Student: The target is the ribonuclease P protein component: MLSSPHRLRSGGDIRATTRRGRRAGSRTVLAHARLGVRGPAEPTRVAFVVGRQVGNAVTRNQVKRRLRAQMRPRLTSVPGGSDLVLRALPAAATASSPTLSSDLDRVLGRLAPAPERSGR

The starting design is a 65-residue minibinder: MSPDERYESVYDTLFRAYDRGESLESIQRLHAEEAARLLAAVPDAGAFLKGLRDHIIELKEQEAQ

Folding the sequences together gives this model.
Amino acid sequence: MLSSPHRLRSGGDIRATTRRGRRAGSRTVLAHARLGVRGPAEPTRVAFVVGRQVGNAVTRNQVKRRLRAQMRPRLTSVPGGSDLVLRALPAAATASSPTLSSDLDRVLGRLAPAPERSGR
Amino acid sequence: MSPDERYESVYDTLFRAYDRGESLESIQRLHAEEAARLLAAVPDAGAFLKGLRDHIIELKEQEAQ
């Protein structure tokens, strides 16, 4: 479960991130990010969007919980002060944990800035 | 091409058209073309394709508001 400072709750910020953020997609999850839009000391905030196409309320809550759990250890892979929206696609409802983890790593890797050379 | 790369390619192709400002009708035609190709290689991709189509429609509707 993400702690409160890491929860993106503002509807306006969620919409701005979805519309104007960088995008990456996979079979089970889509990601949108505005990297470093708040100062680098600010916590990265994440919203999890799971629509009705994913399943019933029980299924949607399960998918949301699984994505939160997968994202928690990955918060440090995103620059501080970023806003992130993770949207589950219908395949997320039946995906294994390794599949969700792999897809999340793929989309986060595509959103991240290019790595700096060591010692620079 | 792996199935993961195929999903990513379809996503990227549609969103490049979206970012160019193509009409919803144009993007829906492109989606139909990409869907045919993807389903031939990955028969269980239907849920992905529907989810992606619905997301693009939602974005276009938000633009109109």

How does it sit?

Tutor: Every complex here is modeled, so structures and binding outcomes are predictions, not measurements. On binder helix 1, E8, D12 and D19 form salt bridges with target R106, R110 and R23, respectively, while binder Y7, Y11 and F15 lie along the target strand and loop spanning R23 to R27. Helix 3 meets target residues including R19, Q53, R87, L89 and P90.

Student: Is binding preserved in the G51A mutant?

Tutor: Preserved and improved, by prediction. Glycine in helix 3 only grazes target L89 and P90, whereas alanine rests against P90 and may also steady the helix. Although binder F48 and H55 lose some packing, this becomes the parent sequence.

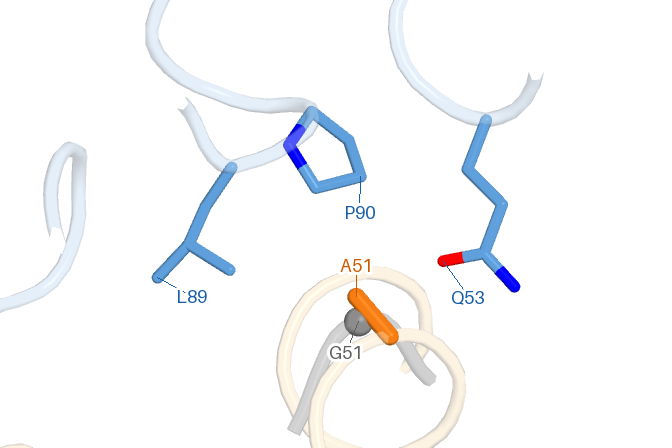
G51A beside target Q53, L89 and P90, with the old side chain gray, the new orange and target residues blue. Throughout, dashed lines are the polar contacts of just the one model drawn; the text follows the consensus of the predictions, so the two can differ.

Student: Would Y7H/Y11E be worth keeping?

Tutor: No, predicted binding declines sharply. Binder Y7 lay against target R27, and Y11 covered target R23, A24, G25 and L30. The mutant cannot be placed reliably, and neither mutation can be blamed alone.

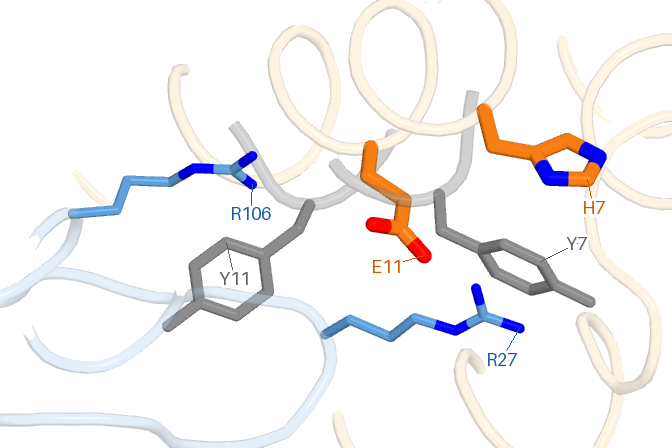
Y7H/Y11E near target R27 and R106, with the old binder overlaid on the new pose.

Student: Does E8Q make this a weaker binder?

Tutor: Yes, much weaker in the model. In the parent sequence, E8 forms salt bridges with R106 and R110 on a target helix. Glutamine touches R110 and hydrogen-bonds to the target G25 backbone, but lacks the charge for either bridge.

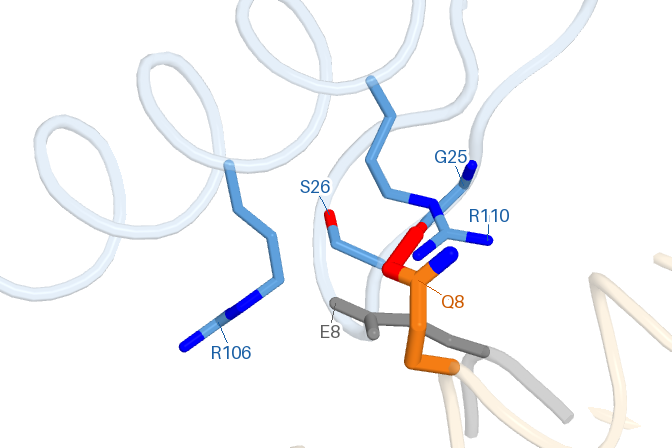
E8Q with target G25, S26, R106 and R110.

Student: Which binds more tightly, E8D or the parent sequence?

Tutor: The parent sequence, by a wide predicted margin. Aspartate keeps both salt bridges, so the contacts don't explain the loss. Perhaps glutamate's reach matters as well as its charge.

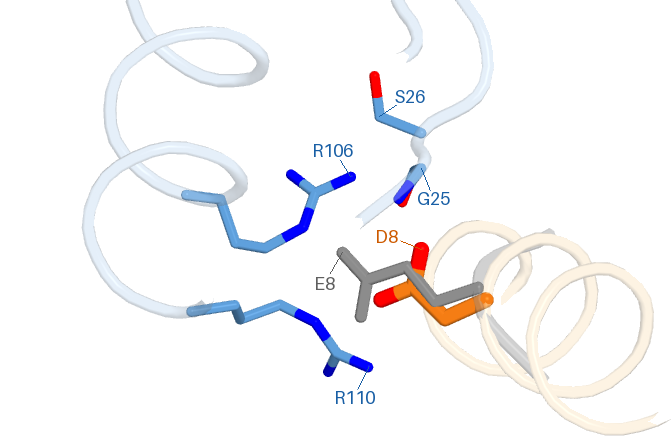
E8D with target G25, S26, R106 and R110.

Student: Does binding survive E8R/F15K?

Tutor: No, it is predicted to fall steeply, with no dependable pose. Binder E8 paired with target R106 and R110, and F15 leaned on target R23. Positive charges probably repel these arginines, though the two effects aren't separated.

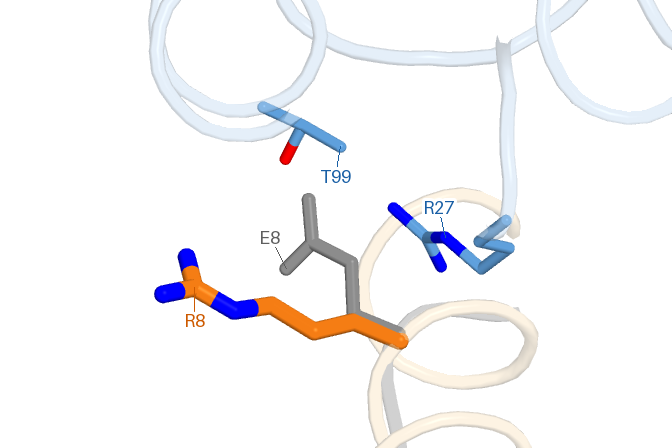
E8R near target R27 and T99, with the old binder overlaid on the new pose.

Student: If A47L/F48P were adopted, would it help?

Tutor: No, expected binding drops greatly. Binder A47 and F48 touched target loop residues P90 and L89, respectively, and the mutant's placement is uncertain. Proline may disrupt helix 3, but the larger leucine could also contribute.

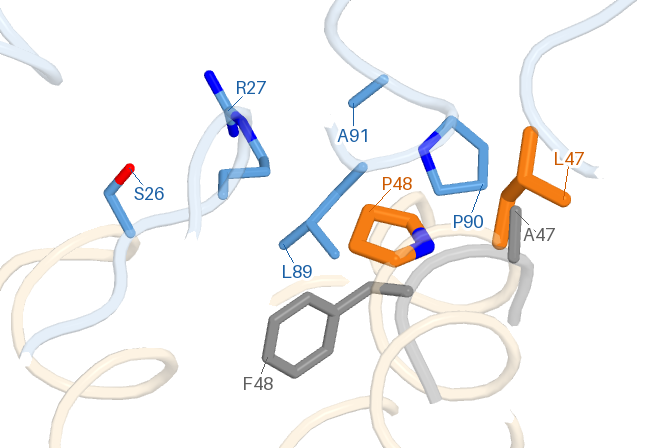
A47L/F48P with target S26, R27, L89, P90 and A91.

Student: I wonder whether F15W weakens binding.

Tutor: Yes, severely, according to the prediction. Phenylalanine lay against target R23, while tryptophan yields no trustworthy arrangement. Its larger ring may not fit beside that strand.

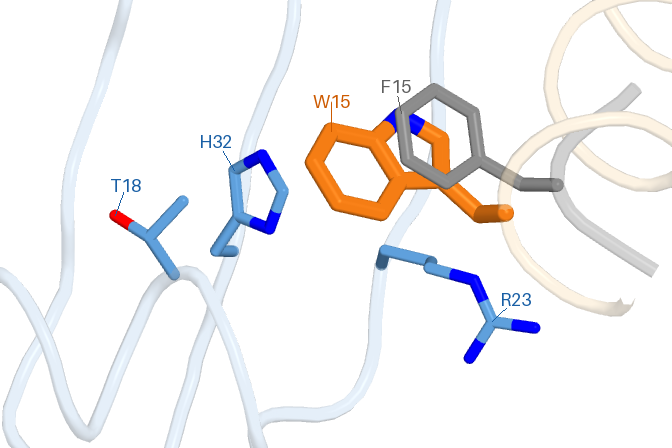
F15W with target T18, R23 and H32.

Student: Compare Y7M with the parent sequence: which binds better?

Tutor: The parent sequence is predicted to bind far better. Methionine leaves the pose unresolved, possibly because a flexible chain cannot replace tyrosine's flat ring against target R27.

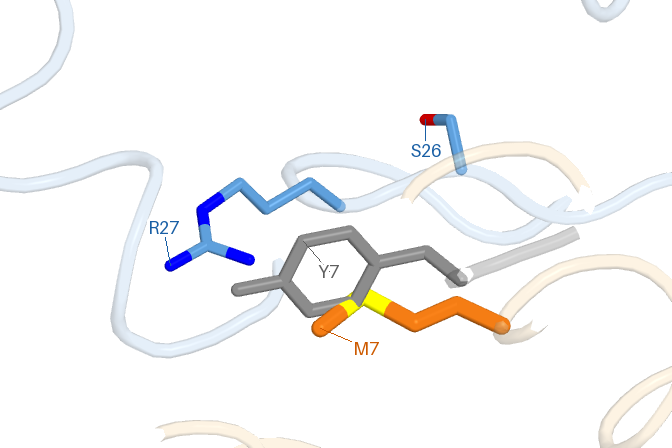
Y7M beside target S26 and R27.

Student: Is binding preserved with Y7W?

Tutor: No, computed binding is greatly reduced, again without a reliable pose. An aromatic ring alone seems insufficient beside target R27, so tyrosine's size or hydroxyl may matter.

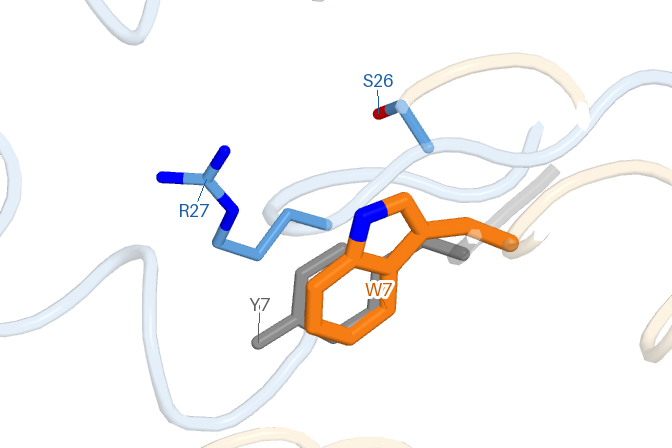
Y7W beside target S26 and R27.

Student: Would K50L/H55S be worth adopting?

Tutor: No, modeled binding declines heavily. On helix 3, K50 only brushed target Q53, while H55 rested on target R87. The mutant has no clear placement. Losing the histidine contact is a plausible cause, but neither mutation appears alone.

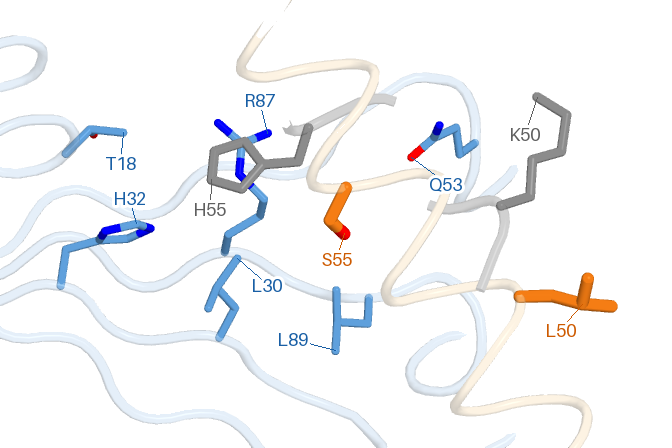
K50L/H55S with target T18, L30, H32, Q53, R87 and L89.

Student: Could you tell me whether Y11T makes a weaker binder?

Tutor: Not weaker; predicted to be much stronger, in fact. Tyrosine spanned target R23, A24, G25 and L30, whereas threonine touches just G25. Meanwhile, binder Y7, F15 and H55 gain contacts with target S26, L30 and H32, respectively. A smaller residue may let both helices settle against the target's strands. The parent sequence now carries Y11T/G51A.

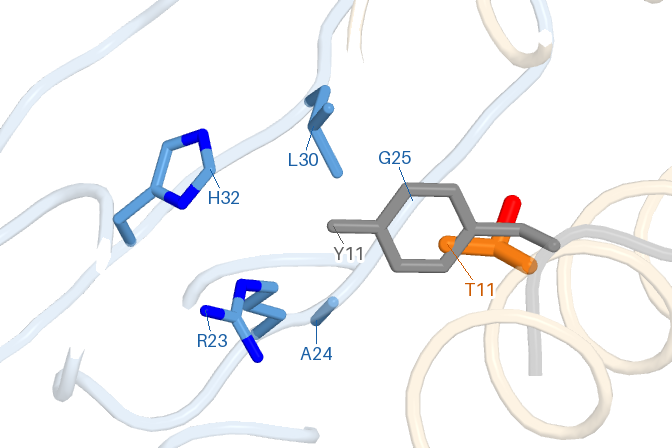
Y11T with target R23, A24, G25, L30 and H32.

Student: Which binds more tightly, F48W/E63D or that parent sequence?

Tutor: The mutant, in the prediction. Binder W48 keeps phenylalanine's contact with target L89, adds target R27 and hydrogen-bonds to the target S26 backbone, as its ring NH allows. Binder E63 hardly reached target R19, but D63 forms a salt bridge with it. Binder L59 also meets target T18. Either mutation could account for the gain, and both join the parent sequence.

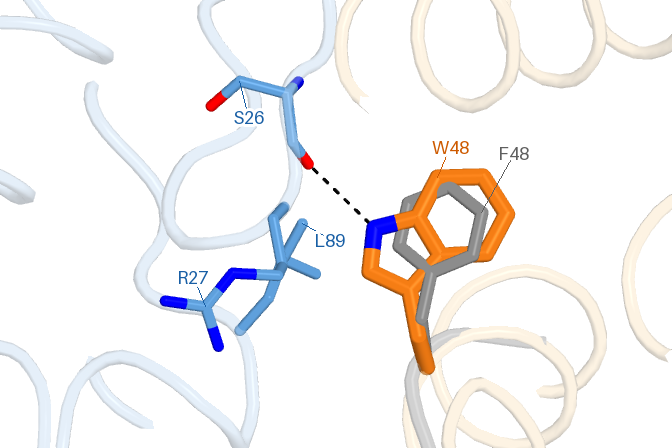
F48W with target S26, R27 and L89.

Student: Is binding maintained in F15Y/W48Y?

Tutor: No, it's predicted to be reduced. Binder Y15 retains the contacts with target R23 and L30, but Y48 keeps only target L89, losing R27 and the S26 hydrogen bond. Binder H55 trades its target H32 contact for a hydrogen bond to R87, and binder L59 leaves target T18. The losses at position 48 may matter, though F15Y could share responsibility.

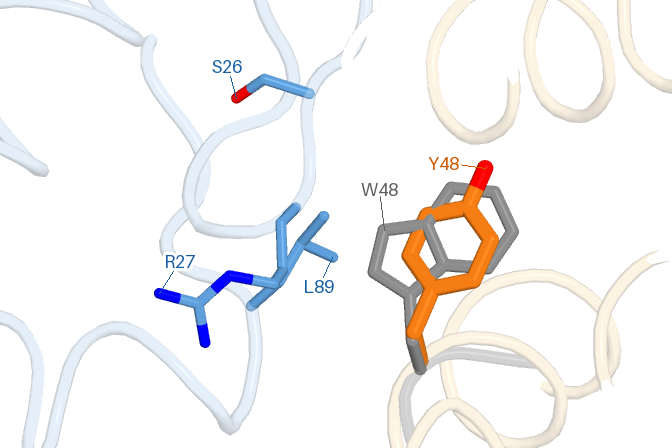
W48Y with target S26, R27 and L89.

Student: If T11I were adopted, would it be worth keeping?

Tutor: No, expected binding declines. Isoleucine touches target S26 as well as G25. Binder Y7 loses target S26, binder A47 loses target P90, and the hydrogen bond from binder W48 shifts to the target R27 backbone. The extra bulk may displace its neighbors.

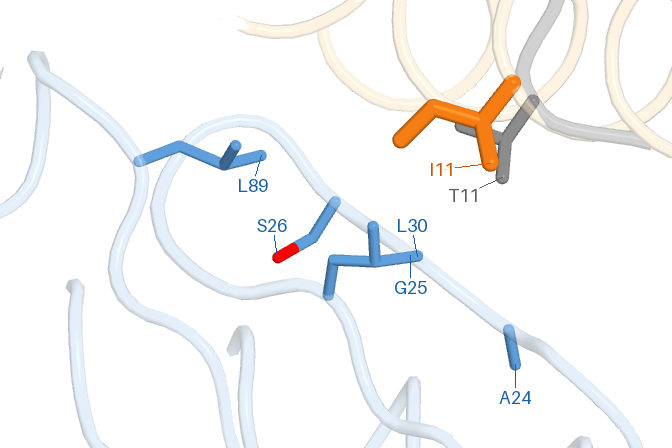
T11I with target A24, G25, S26, L30 and L89.

Student: Might D12E make this a weaker binder?

Tutor: Not weaker, just about equivalent in the model. Either acid forms a salt bridge with target R110, suggesting some tolerance for length here. The parent sequence keeps D12.

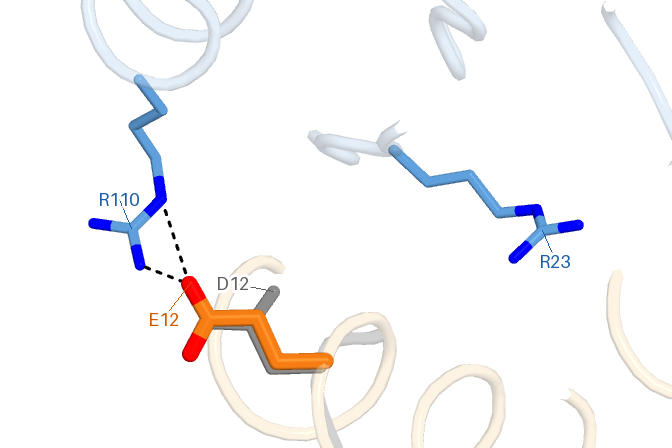
D12E with target R23 and R110.

Student: Between A51V and the parent sequence, which binds more tightly?

Tutor: The parent sequence is predicted to. Valine keeps alanine's contact with target P90 and adds Q53 and L89, but more contact needn't mean a better fit. Its branched side chain may crowd the site or suit the helix less well.

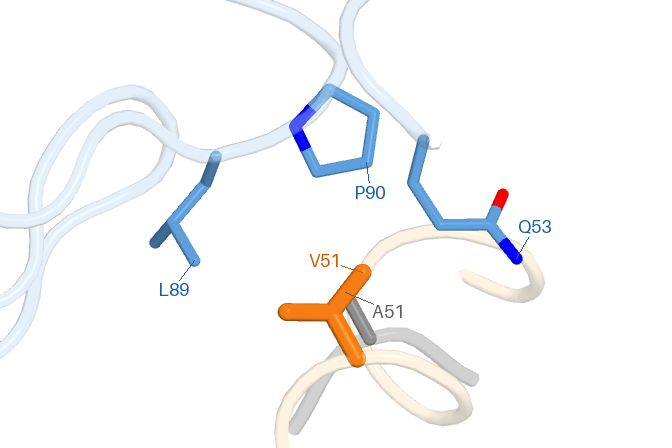
A51V with target Q53, L89 and P90.

Student: Which design comes out best overall?

Tutor: Y11T/F48W/G51A/E63D, which has a confidently modeled interface and is predicted to bind far better than the start. Its sequence is: MSPDERYESVTDTLFRAYDRGESLESIQRLHAEEAARLLAAVPDAGAWLKALRDHIIELKEQDAQ

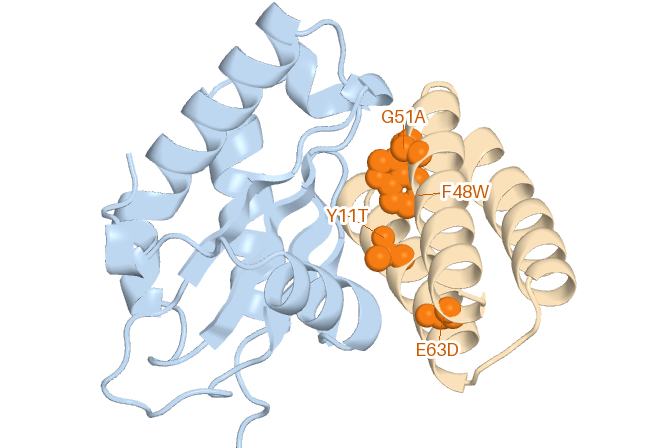
The final complex, with the target pale blue, the binder pale orange and side chains that differ from the start as orange spheres.

Student: What does this target want from a binder?

Tutor: The predictions favor acids facing its arginines, and closely sized side chains along its strands and loops. On binder helix 1, that means glutamate specifically at 8, either acid at 12, tyrosine at 7, phenylalanine at 15 and a small threonine at 11, over target G25. On helix 3, they favor alanine at 51 against target P90, and tryptophan at 48 together with aspartate at 63, with histidine retained at 55.

They disfavor methionine or tryptophan at 7, a neutral or shorter residue at 8, tryptophan at 15 and extra bulk at 11 or 51. Positive charges facing the arginines and proline within helix 3 also look worth avoiding, though that evidence comes only from paired mutations.